# Reading a nanobody interface, one substitution at a time

The binder covers a mostly helical surface of an antibiotic biosynthesis monooxygenase from Croceimicrobium, where charged side chains mingle with hydrophobic ones. Nothing here has been made or tested: structures and binding effects alike are computed.

Target sequence: MGCLEASKCLNFPSKSAIYCLVYRFEVKADSEARFLEAWKELTLLFREHCGGLGSRIHWDSQGHFFAYAQWPDQETRERASDLLPASAQAWRSQMTESCLKIETVLEGEMEIDLLT

Starting nanobody: EVQLVESGGGLVQPGGSLRLSCAASGVTFGNNLTGWFRQAPGKGREFVATHLSYGTNSRTNYADSVKGRFTISRDNAGNSVYLQMNSLRAEDTAVYYCLFLGLGASSSDSGGNYWGQGTQVTVSS

This is the structural model for those sequences.
């Protein structure tokens, strides 16, 4: 698509809708190290093999973890499990075994990014 | 190469104190979890204390059996992790292992999960 009026309309790149998720992890009292190891390794595999843009993990005042994760779009996130290498299964099991509960709290598209 | 070397174990009477040290080389002490685990004869390895570091913040966590008696600390300048053990009891007798878990998106030279060789702590009268 072109715009003949250069000052008002330009060819823009395809809209990028960075897709974000927030997870909550209720981690067993004696399993914090096992959980963080598995979470880290899975995050790295998502970045390396699945197009993930990374994640941050946080400690909340109630003694639980929250993680914020970014993806280029929702489709890429939805395909991620199909793209993970077989080695990810052991880490997935270690993460779930370390937790009493894992939940997706929020998901959505990034509207404005001021974290630069 | 990553190496963790524990020291400071020994024989001590009940009520006594010991300070364990874990000297780390080949690691970056940025975003990481360090900690102490122990294993008594015939039992599995159990959590004692962890020190989670991220940015300028840190958080410690302790097993219920050691709260108020043990303190984990870290010296970033010396690349060392410590466990101050006070009011020792016979049930604290175990081999104590240092753990380092790299949690940054760092290069391969400082990431991963590493254990030391252990140091024996014996609490006996």
């Amino acid at each position: 698509m072109g715009c003949l009026e250069a000052s008002k309309c330009l060819n823009f790149p395809s809209k990028s809708a960075i897709y974000c998720l927030v997870y909550r992890f209720e981690v067993k009292a004696d399993s914090e190290a096992r959980f963080l190891e598995a979470w880290k390794e899975l995050t790295l595999l998502f970045r390396e093999h699945c197009g993930g843009l990374g994640s941050r993990i946080h400690w909340d005042s109630q003694g639980h973890f929250f993680a914020y994760a970014q993806w280029p779009d929702q489709e890429t996130r939805e395909r991620a499990s199909d793209l993970l290498p077989a080695s990810a299964q052991a880490w997935r099991s270690q993460m779930t075994e370390s937790c009493l509960k894992i939940e997706t709290v929020l998901e959505g598209e990034m509207e404005i990014d001021l974290l630069t | 190469e990553v190496q963790l070397v524990e020291s400071g174990g020994g024989l001590v009477q009940p009520g006594g104190s010991l300070r364990l040290s874990c000297a780390a080389s080949g690691v970056t002490f940025g975003n990481n979890l360090t900690g102490w685990f122990r294993q008594a004869p015939g039992k599995g390895r159990e959590f004692v204390a962890t020190h989670l570091s991220y940015g300028t913040n840190s958080r410690t966590n302790y097993a219920d059996s050691v709260k108020g008696r043990f303190t984990i600390s870290r010296d970033n300048a010396g690349n060392s992790v410590y466990l101050q053990m006070n009011s020792l009891r016979a049930e604290d007798t175990a081999v104590y292992y240092c753990l380092f878990l790299g949690l940054g998106a760092s290069s391969s030279d400082s990431g991963g999960n590493y254990w030391g060789q252990g140091t024996q702590v014996t609490v006996s009268s």

Numbering runs sequentially along each chain, without an antibody scheme. Each step alters one nanobody residue in the best design so far and is compared with that design. CDR1, CDR2 and CDR3 are the nanobody's binding loops.

## Step 1. Glycine 102 to arginine

In CDR3, Gly102 makes a backbone hydrogen bond to the target's Lys40. Would the arginine variant lose grip?

Result: Yes, its predicted grip loosens, and glycine stays. No reliable pose emerges, perhaps because a long, flexible side chain disturbs the loop.

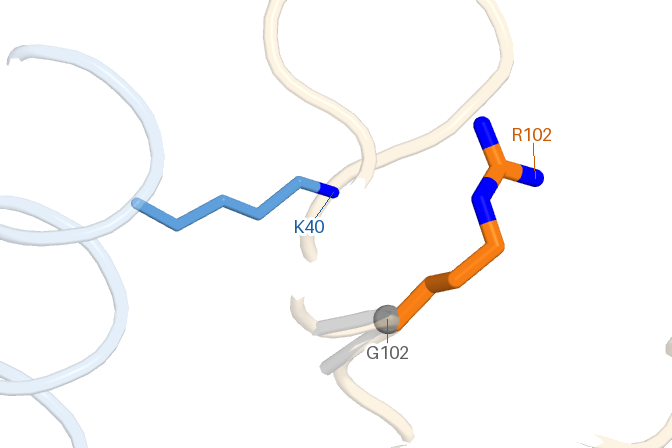
Glycine 102 to arginine, laid onto the earlier pose near target Lys40, with the old side chain gray, the new orange and target residues blue. Only one of the repeated predictions is pictured each time, with dashes for its possible hydrogen bonds; some don't hold up in repeat predictions, and the text doesn't count them.

## Step 2. Asparagine 113 to serine

Asn113, in CDR3, hydrogen-bonds to the target's Glu37 and rests against it. Does serine do anything to binding?

Result: Yes, it strengthens predicted binding and is carried forward. The packing goes but the hydrogen bond remains, suggesting that a compact hydroxyl suits this carboxylate better than an amide.

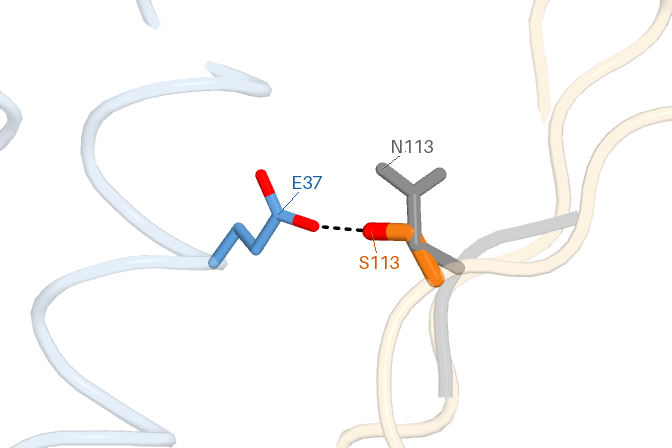
Asparagine 113 to serine, beside target Glu37.

## Step 3. Leucine 52 to isoleucine

Leu52, in CDR2, lies against the target's Leu36. Is isoleucine bad news for binding?

Result: No, predicted binding rises, and Ile52 joins Ser113 in the best design so far. It still touches Leu36, while binder Ala105 and Gly111 gain backbone hydrogen bonds to target Arg47 and Glu41, respectively. Binder Asn61 releases target Ala29, and binder Leu103 leaves target Leu36 and Lys40. Isoleucine's earlier branch may subtly reseat the nanobody.

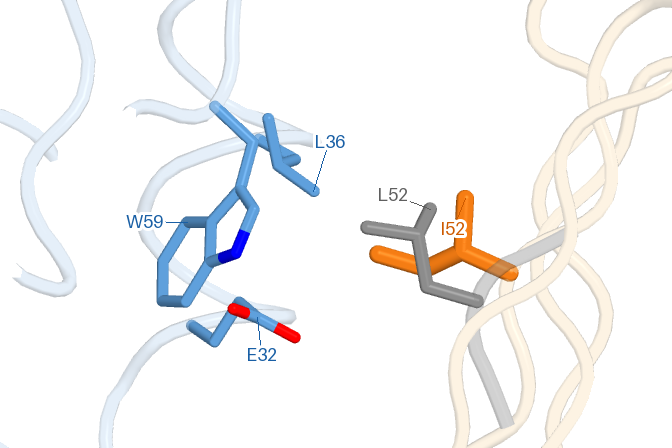
Leucine 52 to isoleucine, with target Glu32, Leu36 and Trp59.

## Step 4. Leucine 101 to tyrosine

Leu101, in CDR3, nestles against the target's Glu37. Would tyrosine cost the nanobody grip?

Result: Yes, the modelled grip loosens sharply, so leucine stays. The variant finds no convincing pose; the rigid aromatic ring may be too bulky against the helix.

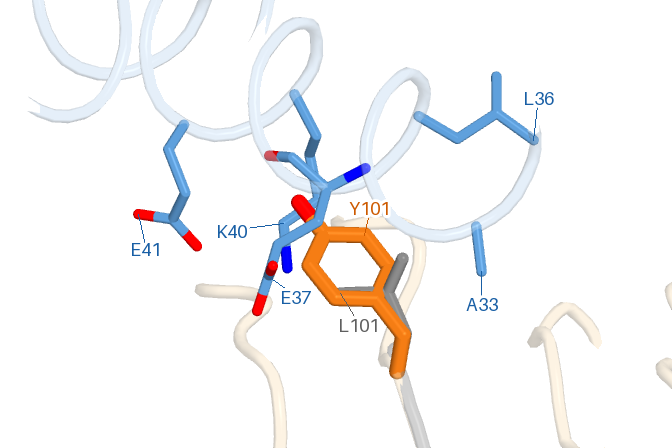
Leucine 101 to tyrosine, laid onto the earlier pose by target Ala33, Leu36, Glu37, Lys40 and Glu41.

## Step 5. Glycine 102 to glutamate

Gly102 holds the target's Lys40 through its backbone. Does glutamate affect binding at all?

Result: Yes, it greatly weakens predicted binding and is dropped. The backbone bond survives and binder Gly111 gains one to Lys40, but no salt bridge forms. Binder Phe37, Ile52 and Ala105 lose target Ala33, Leu36 and Arg47, respectively, suggesting a shifted fit.

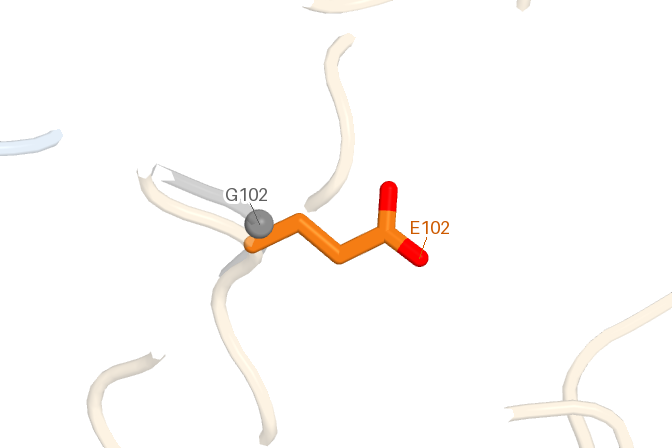
Glycine 102 to glutamate, with no target residue close enough to draw.

## Step 6. Glycine 104 to asparagine

Gly104, in CDR3, only grazes the target's Lys40. Does asparagine spell trouble?

Result: No, the prediction is about neutral, and glycine stays. Asn104 makes no lasting target contact, so it probably has little to add or disrupt.

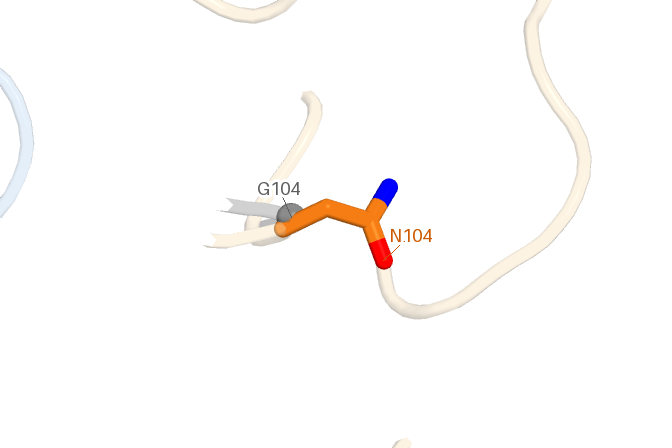
Glycine 104 to asparagine, with no target residue in drawing range.

## Step 7. Glycine 112 to aspartate

The backbone of Gly112, in CDR3, hydrogen-bonds to the target's Glu41. Would aspartate loosen the hold?

Result: Yes, the predicted hold is far looser, and glycine stays. Asp112 forms a salt bridge with target Lys40 but sits near negative Glu41. Binder Ile52 gains contact with target Glu32, while binder Asp109, Gly111 and Ser113 lose backbone bonds to target Lys40, Glu41 and Glu37, respectively. A side chain here probably displaces the loop, with repulsion adding to the cost.

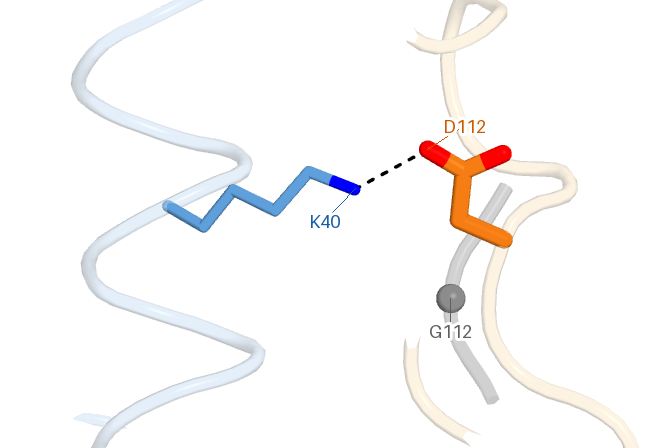
Glycine 112 to aspartate beside target Lys40, with the old binder laid onto the new pose.

## Step 8. Arginine 59 to glutamate

Arg59, in CDR2, forms a salt bridge with the target's Glu32 and leans on its Trp59. Does glutamate change binding?

Result: Yes, predicted binding weakens greatly, so arginine stays. No dependable pose is found. Reversing the charge likely turns attraction to Glu32 into repulsion.

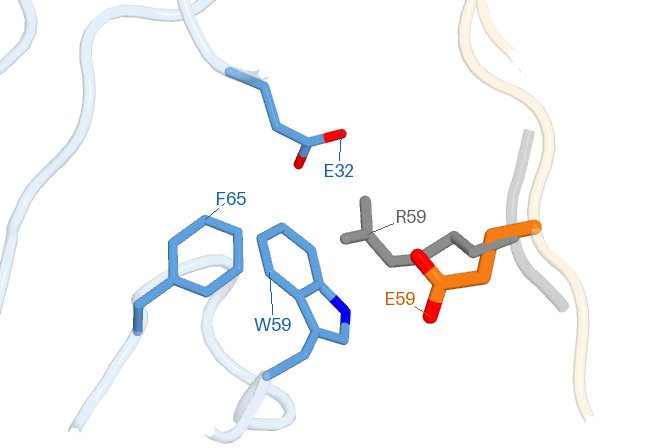
Arginine 59 to glutamate, laid onto the earlier pose by target Glu32, Trp59 and Phe65.

## Step 9. Serine 106 to tyrosine

Ser106, in CDR3, brushes the target's Leu44. Is tyrosine bad for binding?

Result: Yes, modelled binding suffers badly, and serine stays. The ring only skims target Leu44 and Arg47. Binder Leu103 regains target Leu36, but binder Phe37, Asp109 and Gly111 lose target Ala33, Lys40 and Glu41, respectively. The bulk seems to shift the loop for little return.

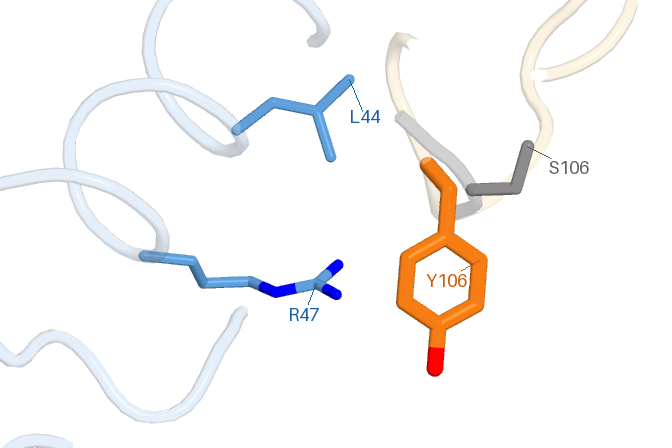
Serine 106 to tyrosine, near target Leu44 and Arg47.

## Step 10. Serine 113 to asparagine

Ser113 hydrogen-bonds to the target's Glu37 through both backbone and side chain. Would restoring asparagine, now with Ile52 present, cost grip?

Result: Yes, the computed grip loosens greatly, so serine stays. Asn113 touches and hydrogen-bonds to Glu37, but its backbone bond is gone, as are the contacts of binder Phe37, Asp109 and Gly111 lost in step 9. The larger amide may hold the loop off the helix.

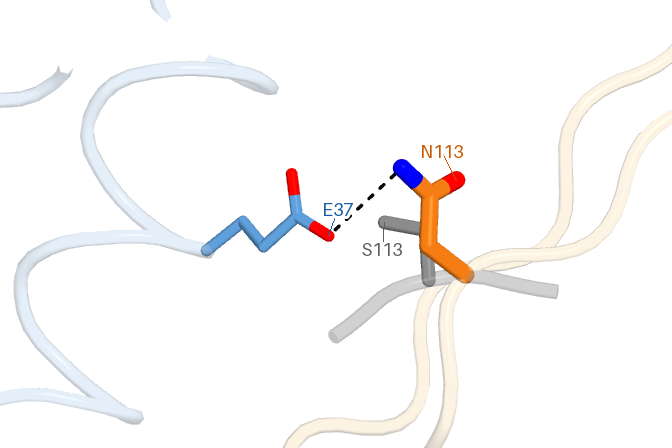
Serine 113 to asparagine, beside target Glu37.

## Step 11. Leucine 33 to arginine

Leu33, in CDR1, covers the target's Ala33. Does arginine make any difference?

Result: Yes, it severely weakens predicted binding, and leucine stays. No trustworthy pose results; a small hydrophobic patch probably cannot accommodate the charge.

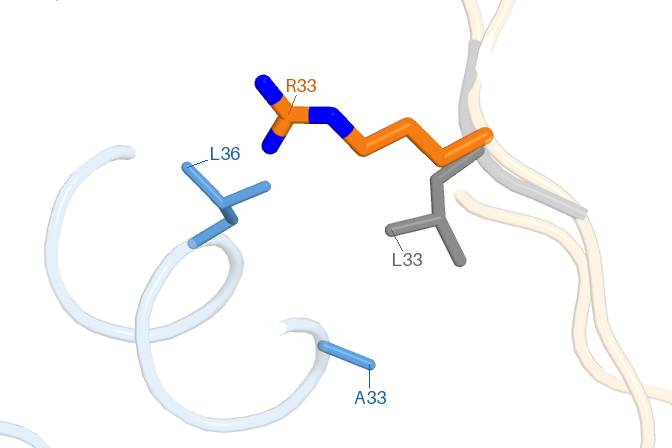
Leucine 33 to arginine, laid onto the earlier pose by target Ala33 and Leu36.

## Step 12. Glycine 112 to phenylalanine

Gly112 offers its backbone to the target's Glu41. Is phenylalanine bad news?

Result: Yes, predicted binding suffers, and glycine stays. The backbone bond disappears, and the ring only brushes target Glu37, Glu41 and Trp91. Binder Ile52 picks up target Glu32, but binder Phe37 and Ala105 lose target Ala33 and Arg47. Even an uncharged side chain seems to obstruct the loop's approach.

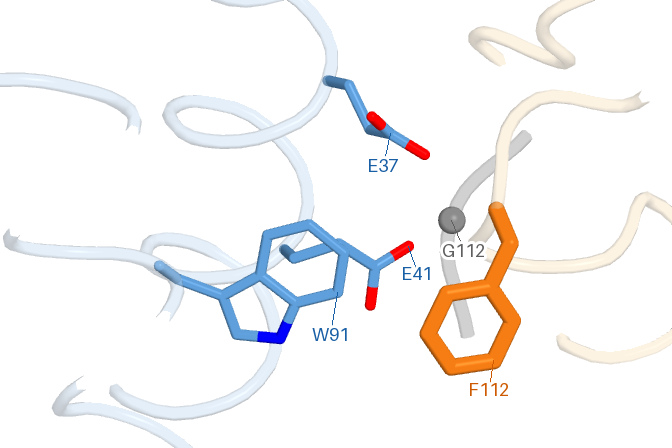
Glycine 112 to phenylalanine, with target Glu37, Glu41 and Trp91.

## Step 13. Glycine 102 to threonine

Gly102 meets the target's Lys40 through a backbone hydrogen bond. Would the threonine variant lose grip?

Result: Yes, its expected grip is much looser, and glycine stays. There is no credible pose to inspect, though threonine may favor an unsuitable loop shape.

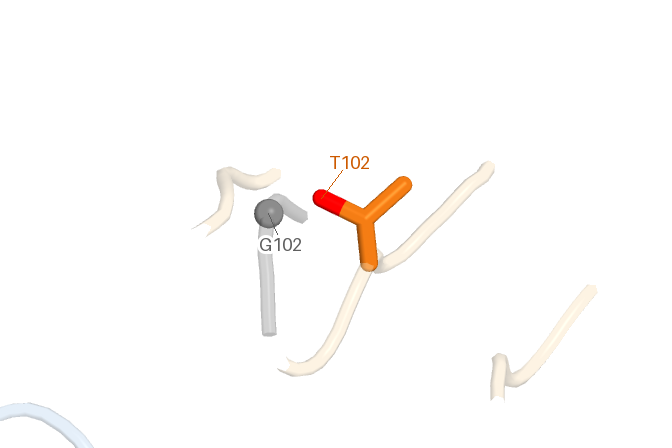
Glycine 102 to threonine, with no target residue near enough to draw.

## Step 14. Serine 113 to proline

Ser113 engages the target's Glu37 with backbone and hydroxyl. Does proline alter binding?

Result: Yes, it greatly weakens modelled binding, so serine stays. Pro113 merely rests on Glu37; lacking both hydroxyl and backbone NH, it cannot donate a hydrogen bond, which likely explains the fall. Binder Ile52 and Asn61 reach target Trp59 and Ala29, but binder Phe37, Asp109 and Gly111 again lose their partners.

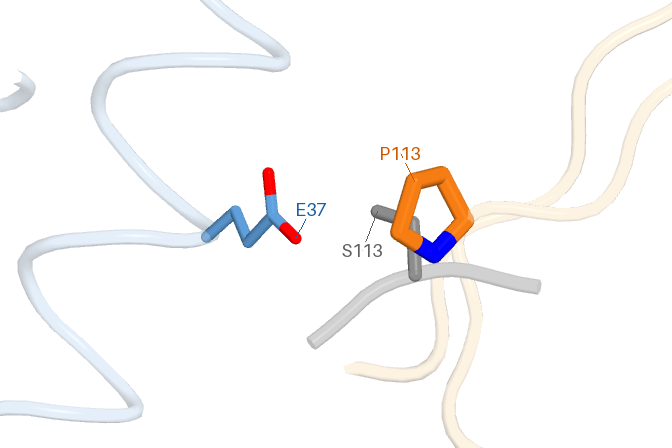
Serine 113 to proline, beside target Glu37.

## Step 15. Glycine 112 to leucine

Gly112 lies backbone-first against the target's Glu41. Does leucine hurt binding?

Result: Yes, predicted binding suffers heavily, and glycine stays. No reliable pose emerges. Taken with aspartate and phenylalanine, this suggests little room for a side chain.

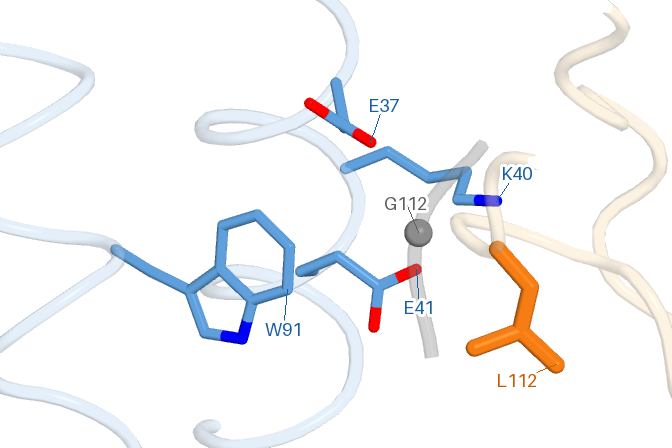
Glycine 112 to leucine, laid onto the earlier pose by target Glu37, Lys40, Glu41 and Trp91.

## Step 16. Glycine 102 to alanine

Gly102 has its backbone bonded to the target's Lys40. Would adding a methyl group loosen the grip?

Result: Yes, the predicted grip loosens, and glycine stays. The bond persists and binder Ile52 gains contact with target Glu32, so the contacts do not explain the decline.

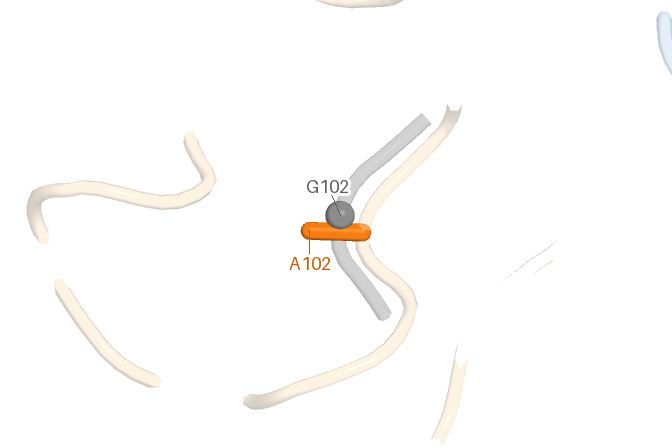
Glycine 102 to alanine, with no target residue close enough to draw.

## Step 17. Serine 110 to lysine

Ser110, in CDR3, lightly touches the target's Glu41 and Leu44. Does lysine do anything to binding?

Result: Not really, the prediction is about neutral, and serine stays. Lys110 grazes Glu41 without a salt bridge, probably remaining exposed to water. Binder Ile52 gains target Glu32, while binder Ala105 loses target Arg47.

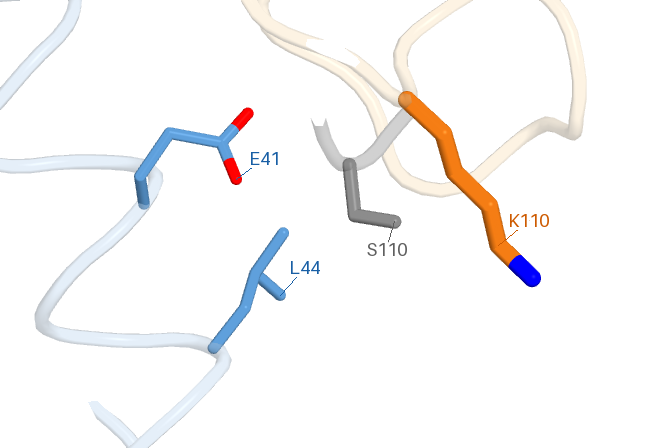
Serine 110 to lysine, near target Glu41 and Leu44.

## Step 18. Glycine 102 to proline

Gly102 links to the target's Lys40 by its backbone. Is proline bad news for binding?

Result: No, predicted binding rises, and proline is kept. The backbone bond remains, and no new contact explains the gain. Proline's ring may fix the loop in a useful shape, which arginine, glutamate, threonine and alanine cannot enforce.

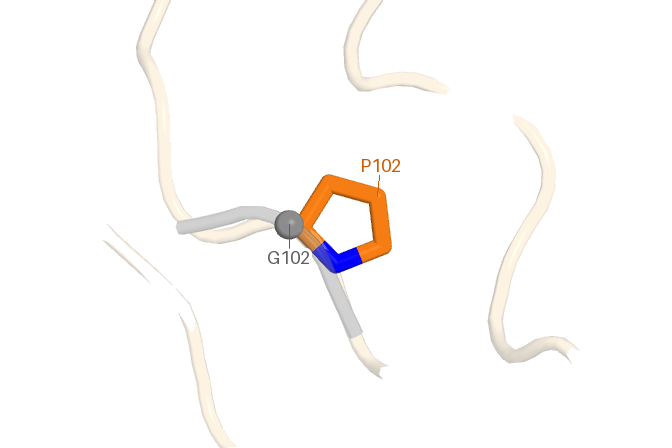
Glycine 102 to proline, with no target residue in drawing range.

## What this target wants

The best design overall carries Ile52, Pro102 and Ser113. It has a confidently modelled interface and is predicted to bind far better than the start.

Final nanobody: EVQLVESGGGLVQPGGSLRLSCAASGVTFGNNLTGWFRQAPGKGREFVATHISYGTNSRTNYADSVKGRFTISRDNAGNSVYLQMNSLRAEDTAVYYCLFLPLGASSSDSGGSYWGQGTQVTVSS

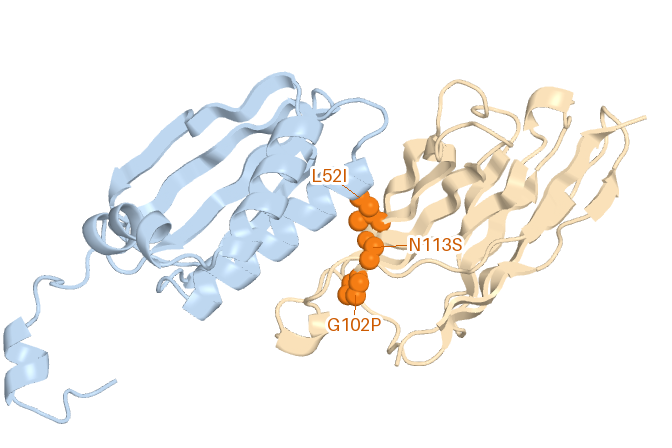
The final complex, with the target pale blue, the binder pale orange and side chains that differ from the start as orange spheres.

The predictions favor a CDR3 whose backbone runs close along the charged helix. Binder Pro102 and Asp109 hydrogen-bond to target Lys40, Ala105 to target Arg47, and Gly111 and Gly112 to target Glu41. The preferred residues are rigid proline at 102, glycine at 112, and small, hydrogen-donating serine at 113 for target Glu37.

They also favor hydrophobic cover: binder Leu33 and framework Phe37 over target Ala33, framework Phe47 against target Asp30, and Leu101 on target Leu36 and Glu37. Positive binder Arg59 suits target Glu32 and Trp59. Isoleucine is preferred at binder position 52, perhaps indirectly, since it is not among the final contacts.

On the binder, the predictions argue against arginine at 33, negative charge at 59, tyrosine at 101 or 106, and side chains at 112. Positions 104 and 110 tolerate the substitutions tried, with no clear gain.